# Fitting an antibody to a mixed hydrophobic and charged site

A site that places hydrophobic side chains beside charges of both signs poses a problem of balance: a binder must cover the nonpolar surface without stranding the polar groups it separates from water. Here the site lies mostly in the loops of a DUF3892 domain-containing protein from Eubacteriales, and the binder is an antibody Fv. All structures and binding effects described here are computed, not measured.

Target sequence: MRAIQIALKVGCRNSNCPVDIDTIYIKGERLDGFYKKETVYDYVRDHSRSIQVDLFPNPDLLPALTDTGEKYVVSAKDERSVDYLMRLPRA

Starting design: VH: DVKLVESGGGLVKLGGSLKLSCAASGFTYNNYTDSWVRQTPEKRLELVAVIFAIGDRIYYPDTVKGRFTISRDNAQNTLYLQMSSLKSEDTALYYCARLIIKKNKYFEYWGQGTTLTVSS VL: DVVMTQTPLSLPVSLGDQASISCRSSQSLLEYNGQNSLHWYLQKPGQSPKLLIYKASNRESGVPDRFSGSGSGTDFTLKISRVEAEDLGVYFCSQTLLSPPTFGGGTKLEIK

Backbone model:
């Protein structure tokens, strides 16, 4: 499945930090539409390598936790240390 | 002083098999996306295999899926393309191309190419 | 796959002329950060492709300033202000926004 769009938390519209993502648009057979980042976290934790960012070179989504236990997802960093997730179109 | 050198091209009959090699040297980065790109007799460029640095993911277009296999030996700095069930439309000049993910998102490095001719 | 369409297929010129090559993509190549994942290559006779312009408008090191790239979204142009003999060959545009990376059909720059 592919992550094709993101929506950020209210007040975070200019953020490049994956933790500030609110929802992710997933295109696929099992998930199709916008999902909360915590739902996507649970899915990729249980289904390794199941979702890629829909930008070349299509890195996998990986589960991540903040120091306080907030669930989110990351992928890979580009040449400027910006995660590929943050380069997706924003709602 | 980076270099990519393809080898293993030749004349093969319809339905035959051939393995191409690409020797890489002089690269100092660790994360590469490597690809095979072929140039048809009509001079069109098309990607036929990608091996991504992240998660060892591989991509094939439908035209070659199930017939071609890309692999990489990081210890020998060598990229391979195993081709089988060759068709006349596979006749092309085959390049290996390398992208350094940390540096940029375009194919900066190309080899000189090796020619595959598929005959009837 | 993202379809890349180049025009013209053949561009006969005299040395010293201005040349202009068009590339169109079937989908926008504009990233959220304002950059376009569109690149230009020159393949001189008997050589492999070499990068000229990356991300629509940036010249690769050693590329003369007579080469310029412009455009955004789906419509891109490569211009050569004064064609020299060393500029002859086939020009390709390429996109690396979406998998698989795809190439235009090429434009042959040749002497009239």
């Amino acid at each position: 499945m592919r992550a094709i769009q993101i929506a950020l938390k209210v007040g975070c519209r200019n953020s490049n930090c994956p933790v500030d993502i609110d929802t992710i648009y997933i295109k696929g057979e099992r998930l199709d539409g916008f999902y909360k980042k915590e739902t996507v976290y649970d899915y990729v934790r249980d289904h390794s390598r199941s979702i890629q960012v829909d930008l070349f070179p299509n890195p996998d989504l990986l589960p991540a936790l903040t120091d306080t236990g907030e669930k989110y997802v990351v992928s890979a960093k580009d040449e400027r240390s910006v995660d590929y997730l943050m380069r997706l179109p924003r709602a | 002083d980076v270099k990519l050198v393809e080898s293993g091209g030749g004349l093969v009959k319809l339905g035959g098999s051939l393995k191409l090699s690409c020797a890489a040297s002089g690269f100092t980065y660790n994360n590469y996306t490597d690809s095979w790109v072929r140039q048809t007799p009509e001079k069109r460029l098309e990607l036929v295999a990608v091996i991504f640095a992240i998660g060892d993911r591989i991509y094939y277009p439908d035209t070659v899926k199930g017939r071609f296999t890309i692999s990489r030996d990081n210890a020998q700095n060598t990229l391979y393309l195993q081709m089988s069930s060759l068709k006349s439309e596979d006749t092309a000049l085959y390049y290996c191309a390398r992208l350094i993910i940390k540096k940029n998102k375009y194919f900066e490095y190309w080899g000189q190419g090796t020619t595959l001719t598929v005959s009837s | 796959d993202v379809v890349m369409t180049q025009t013209p297929l053949s561009l006969p010129v005299s040395l010293g002329d201005q040349a202009s090559i068009s590339c169109r993509s079937s989908q926008s190549l504009l990233e959220y950060n304002g950059q376009n994942s569109l690149h230009w290559y020159l393949q001189k006779p008997g050589q492999s492709p070499k990068l000229l312009i990356y991300k629509a408008s940036n010249r690769e090191s050693g590329v003369p300033d007579r080469f310029s790239g412009s455009g955004s979204g789906t419509d891109f142009t490569l211009k050569i202000s004064r064609v020299e003999a060393e500029d002859l060959g086939v020009y390709f545009c390429s996109q690396t926004l979406l998998s698989p990376p795809t190439f235009g059909g090429g434009t042959k720059l040749e002497i009239k």

The prefixes H: and L: mark the antibody's heavy and light chains, each numbered sequentially, and unprefixed residues belong to the target. Initially, H:F52, H:L99, L:T96 and L:P101 surround F56, while salt bridges join L:E31 to R87, L:K55 to E79 and H:R57 to D60. Each step modifies the running best and is compared with it, and only improvements are carried forward.

## 1. H:E108Q/L:L30E/L:L97Y

In CDR-L3, L:L97 rests against L55 and forms a backbone-to-backbone hydrogen bond with F56. H:E108 and L:L30 make no steady target contact. The step is expected to enhance affinity and becomes the running best. L:Y97 keeps the leucine's contacts and adds a hydrogen bond to the R87 backbone. That bond plausibly helps, although the other replacements, still out of contact, may contribute.

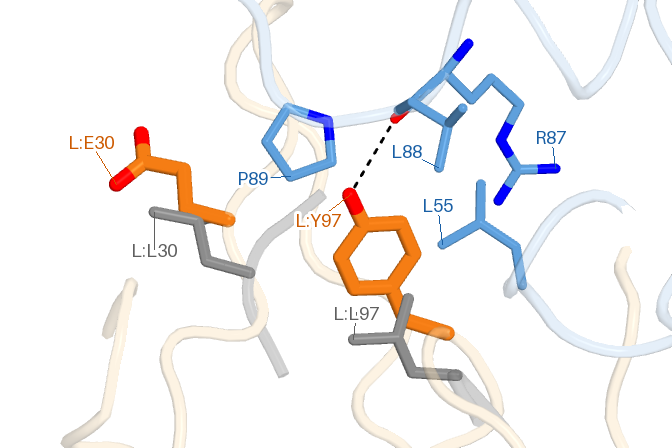
L:L97Y/L:L30E with L55, R87, L88 and P89, showing old side chains in gray, new ones in orange and target residues in blue. The close-ups each come from a single predicted structure, whose polar contacts are dashed; the text goes by what most predictions agree on, which may be fewer bonds.

## 2. H:I101H/L:Q35E

H:I101 in CDR-H3 grazes E79, and L:Q35 in CDR-L1 hydrogen-bonds to R80. This pair is expected to enhance affinity greatly and is kept. L:E35 forms a salt bridge with R80, while H:H101 still only grazes E79. H:Y59 settles against F56 and P57, and H:L99 against E79, but the bridges to D60 and E79 disappear. Either the charge pairing or the added packing could underlie the gain.

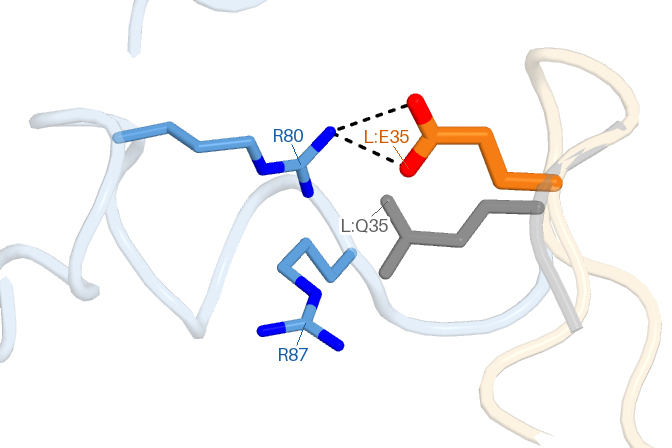
L:Q35E with R80 and R87.

## 3. H:F52I/L:Y97D/L:P101F

H:F52 in CDR-H2 covers F56 and P57, L:P101 touches F56, and L:Y97 links L55, F56 and R87. A large reduction in affinity is expected. No reliable binding mode emerges, perhaps because the pocket around F56 is reshaped while a charge arrives beside nonpolar L55.

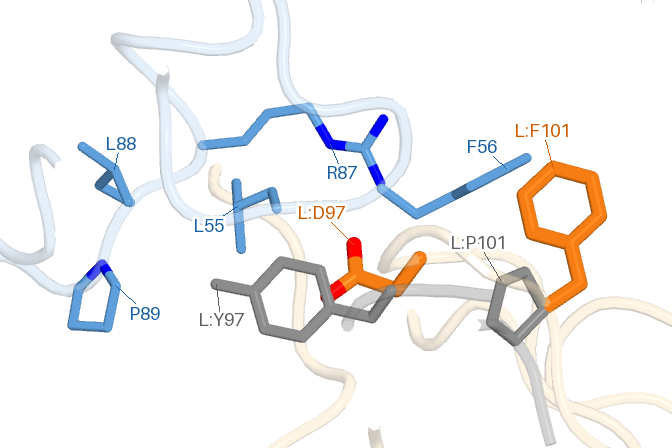
L:Y97D/L:P101F laid onto the earlier pose, with L55, F56 and R87.

## 4. L:E31R/L:T96P/L:Y97R

L:E31 in CDR-L1 pairs with R87, L:T96 brushes F56, and L:Y97 bonds to both their backbones. These replacements are expected to reduce affinity sharply. The complex cannot be modelled with confidence. The arginines may repel R87, and proline may distort CDR-L3.

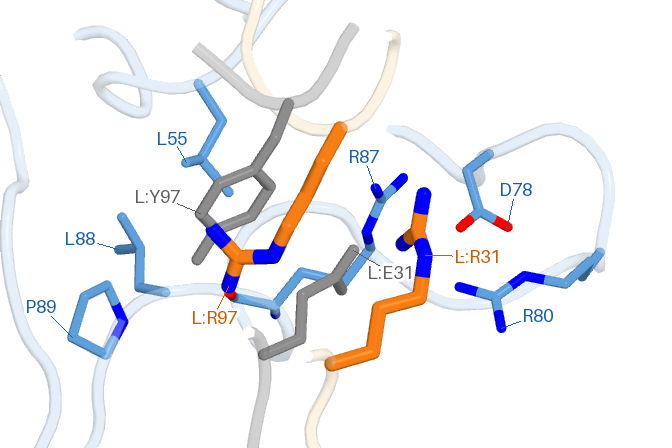
L:E31R/L:Y97R laid onto the earlier pose, with L55, R80 and R87.

## 5. H:Y106F/L:E35Q

H:Y106 in CDR-H3 lies against F56, and L:E35 pairs with R80. The variant is expected to enhance affinity and takes over as the running best. H:F106 lies against E79 in place of H:L99, and L:K55 regains its bridge to E79. The restored L:Q35 only skims R80 and R87. The R80 bridge thus seems dispensable, which hints that H:H101 mattered in step 2.

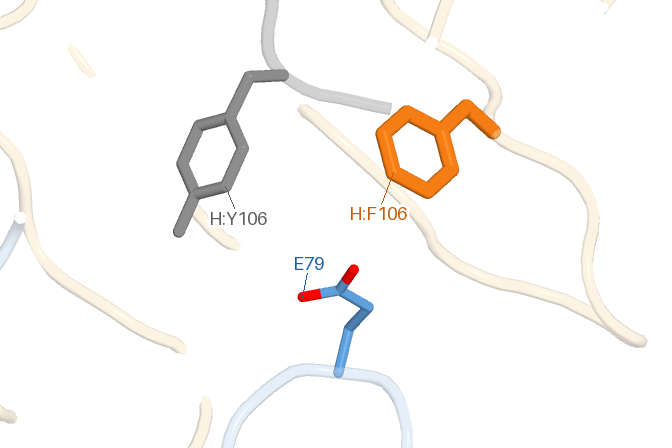
H:Y106F with E79, the old binder laid onto the new pose.

## 6. L:Y97H/L:L98V

L:Y97 spans L55, F56 and R87, while L:L98 lightly touches D54, L55 and F56. Affinity is expected to fall steeply. No dependable pose results. Histidine may be too short to reach R87, and branched valine may strain the loop.

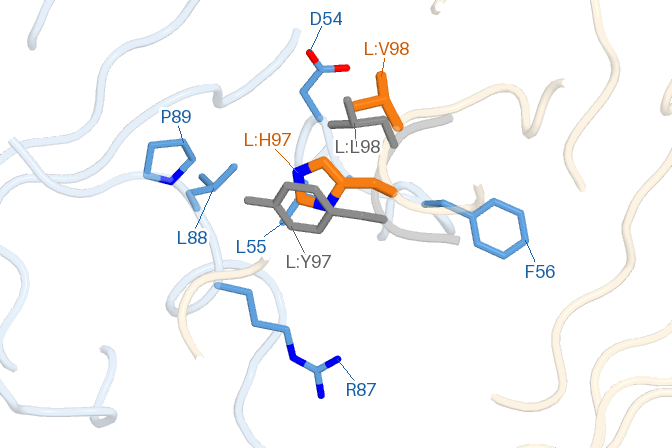
L:Y97H/L:L98V with D54, L55, F56 and R87.

## 7. L:Y97F/L:S99A

L:Y97 hydrogen-bonds to the R87 backbone, and L:S99 to N58 and the F56 backbone. Removing both hydroxyls is expected to reduce affinity greatly. The antibody docks differently, with L:F97 on A64 and V74, and L:A99 on Y41 and P63. The lost polar bonds probably help position CDR-L3.

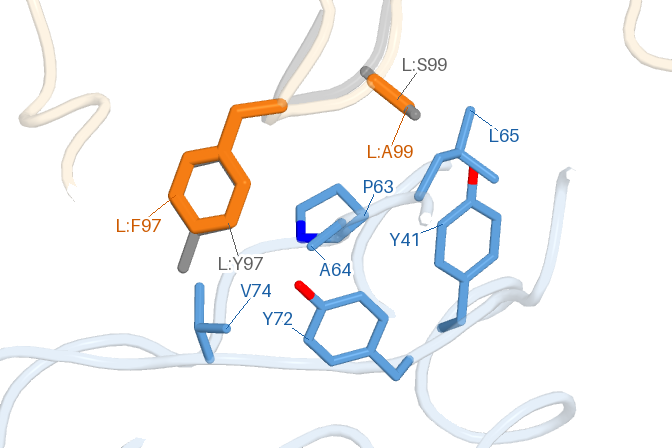
L:Y97F/L:S99A with Y41, P63, A64 and V74, the old binder laid onto the new pose.

## 8. H:H101M/L:L98V

H:H101 now sits against E79, and L:L98 skims D54, L55 and F56. The expected loss of affinity is large, and the antibody's placement becomes uncertain. Methionine may suit acidic E79 less well than polar histidine, but L:L98V, shared with step 6, could equally be responsible.

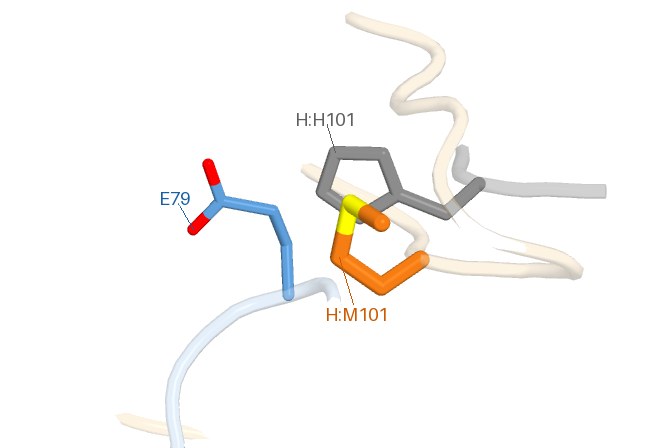
H:H101M with E79.

## 9. L:Y32G/L:Y97L

L:Y32 in CDR-L1 lies against R87 and R90 and hydrogen-bonds to N16 and R90, while L:Y97 holds the R87 backbone. The step is expected to reduce affinity severely, and it yields no trustworthy pose. Since the starting design docks with L:L97, losing the ring and hydroxyl of L:Y32 seems the likelier main cause.

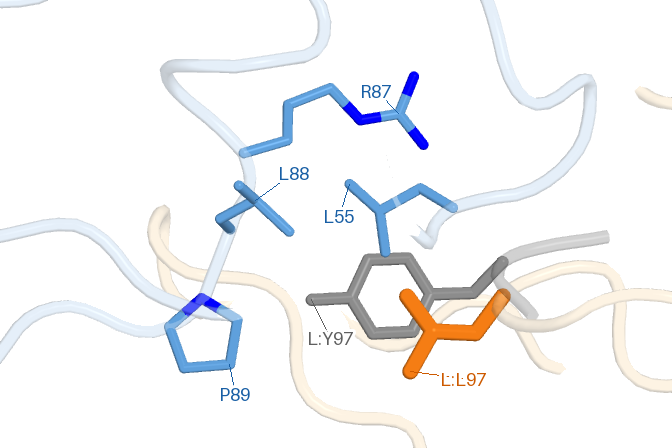
L:Y97L with L55, R87, L88 and P89.

## 10. L:T96I/L:Y97F

L:T96 rests on F56, beside the contacts of L:Y97 with L55, F56 and R87. Much lower affinity is expected. L:F97 touches L55 and R87 but loses the hydrogen bond to R87, L:I96 scarcely reaches F56, and L:S99 releases the F56 backbone. Added hydrophobicity apparently cannot compensate for this looser fit.

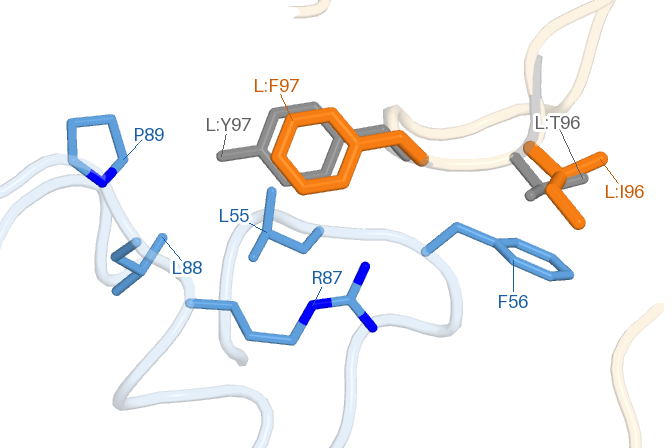
L:T96I/L:Y97F with L55, F56 and R87.

## 11. L:K55N/L:S99R

L:K55 in CDR-L2 bridges to E79, close to the like charge of R80, and L:S99 bonds to F56 and N58. Together the replacements are expected to reduce affinity greatly. The pose shifts, L:N55 makes no steady contact, and L:R99 merely brushes the serine's partners. Asparagine lacks the charge to pair with E79, and arginine is probably too bulky.

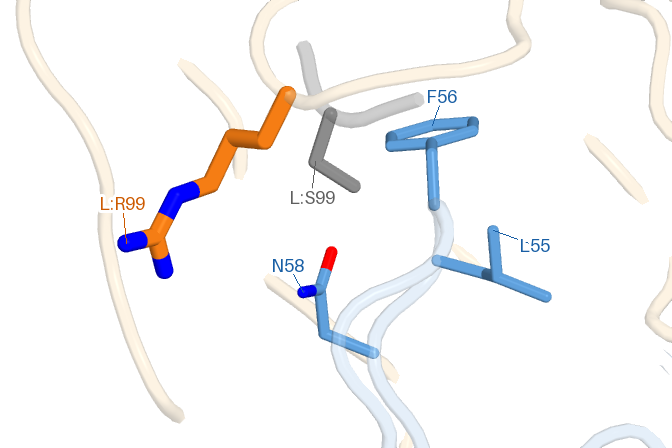
L:S99R with L55, F56 and N58.

## 12. H:H101D/L:K55F

Both original residues engage E79, through packing and a salt bridge respectively. A steep drop in affinity is expected. Neither replacement holds the target, and the shifted pose draws H:Y59 off F56 and P57. E79 loses its positive partner and may also repel the aspartate.

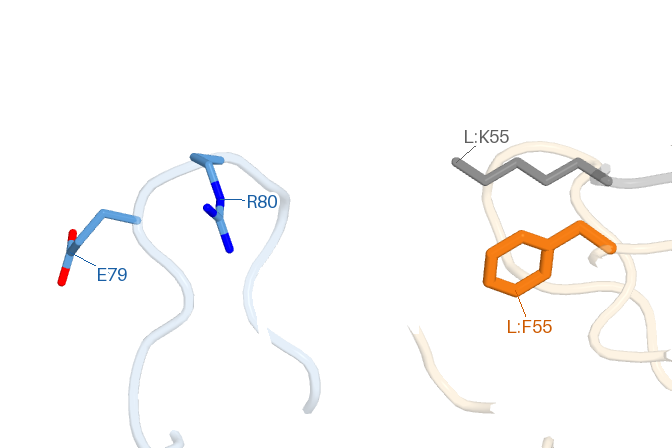
L:K55F with E79 and R80.

## 13. L:L98W/L:S99N

L:L98 grazes D54, L55 and F56, while L:S99 bonds to F56 and N58. Enlarging both is expected to reduce affinity strongly. In a shifted pose, L:W98 just reaches P89, and L:N99 keeps the bond to N58 but loses the F56 backbone. This stretch may have little room for larger residues.

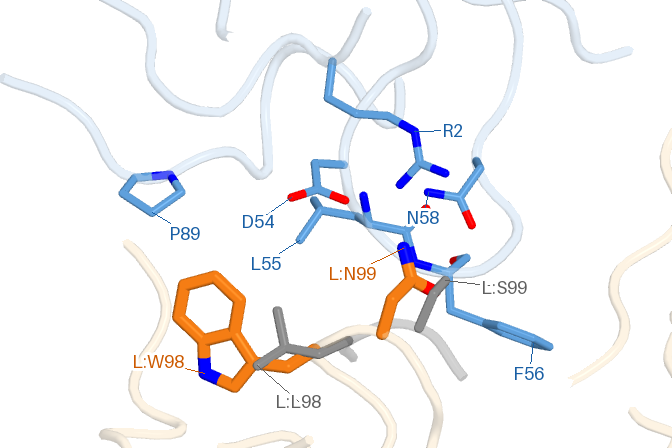
L:L98W/L:S99N with D54, F56, N58 and P89.

## 14. H:R57H/L:E31R

H:R57 in CDR-H2 skims P57, P59, A76 and K77, and L:E31 pairs with R87. Affinity is expected to be far lower. The antibody relocates, with L:R31 bridging to D67 and H:H57 resting on G69. As in step 4, repulsion from R87 is a plausible cause.

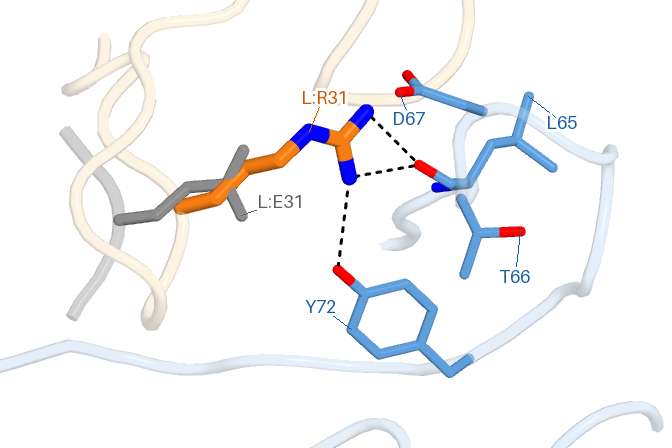
L:E31R with L65, D67 and Y72, the old binder laid onto the new pose.

## 15. H:V50K/L:K55N

H:V50 in CDR-H2 lightly contacts F56, and L:K55 pairs with E79. This combination is expected to reduce affinity greatly, and no convincing pose is found. A lysine beside nonpolar F56 and the missing partner for E79 could both be costly.

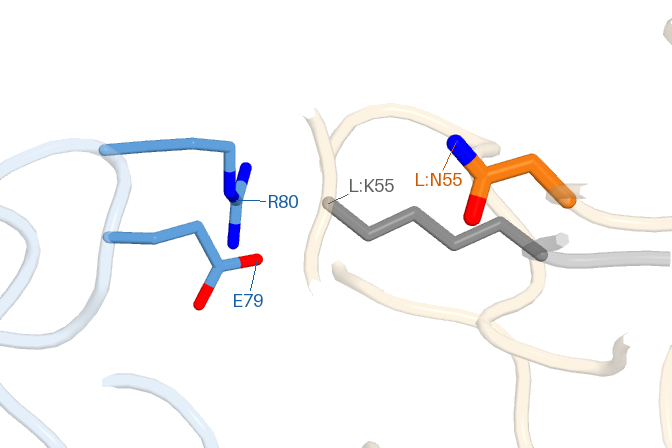
L:K55N laid onto the earlier pose, with E79 and R80.

## 16. H:Y59H/H:F106Y/L:Y97I

H:Y59 in CDR-H2 covers F56 and P57, H:F106 meets E79, and L:Y97 links L55, F56 and R87. A major reduction in affinity is expected. The modelled complex is too uncertain to explain it, although isoleucine cannot supply tyrosine's side-chain hydrogen bond.

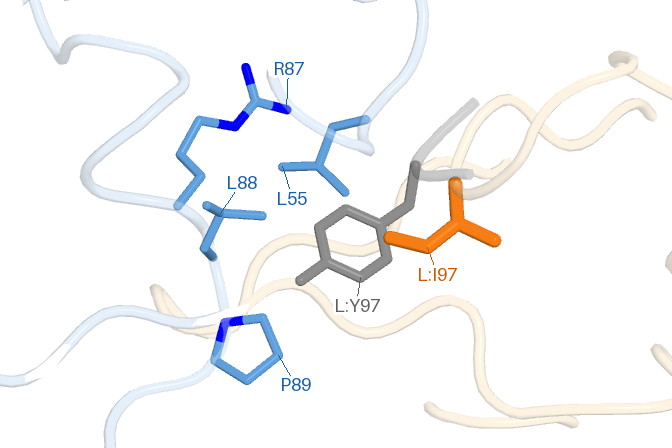
L:Y97I with L55, R87, L88 and P89.

## 17. L:S37Y/L:Y97A

L:S37 in CDR-L1 scarcely meets R87, whereas L:Y97 bonds to its backbone and rests on L55. The step is expected to reduce affinity. The pose shifts, L:A97 retains only the backbone bond to F56, and L:Y37 hydrogen-bonds to R87. That new bond may partly offset the loss of L:Y97.

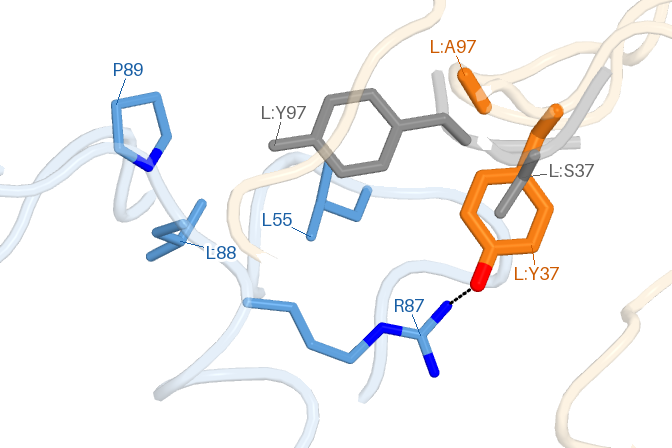
L:S37Y/L:Y97A with L55, R87, L88 and P89.

## What the predictions favor

The best design overall comes from step 5 and is expected to have far higher affinity than the start. It carries H:I101H/H:Y106F/H:E108Q/L:L30E/L:L97Y.

Final design: VH: DVKLVESGGGLVKLGGSLKLSCAASGFTYNNYTDSWVRQTPEKRLELVAVIFAIGDRIYYPDTVKGRFTISRDNAQNTLYLQMSSLKSEDTALYYCARLIHKKNKFFQYWGQGTTLTVSS VL: DVVMTQTPLSLPVSLGDQASISCRSSQSLEEYNGQNSLHWYLQKPGQSPKLLIYKASNRESGVPDRFSGSGSGTDFTLKISRVEAEDLGVYFCSQTYLSPPTFGGGTKLEIK

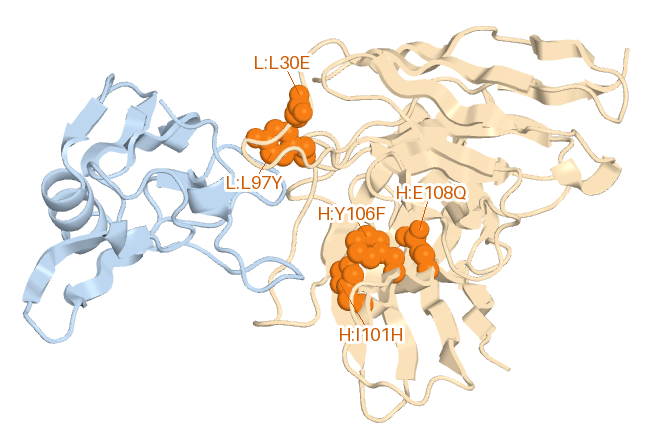
The final complex, with the target pale blue, the binder pale orange and side chains that differ from the start as orange spheres.

The predictions favor a largely nonpolar enclosure for F56, built from H:L47, H:F52, H:Y59, L:T96 and L:P101. Beside it, they favor hydroxyls of the appropriate reach: tyrosine at L:97 for the R87 backbone, and small serine at L:99 for N58 and the F56 backbone. At the charged rim, the preferred arrangement sets acidic L:E31 against R87, aromatic L:Y32 against R87 and R90, and basic L:K55 against E79, which also meets the rings of H:H101 and H:F106. A salt bridge to R80 appears optional.

The predictions disfavor variants that reverse or remove the charges facing R87 and E79, put charge beside L55 or F56, strip the CDR-L3 hydroxyls, replace L:L98 or enlarge L:S99. Because every step combines replacements, each of these preferences remains an inference.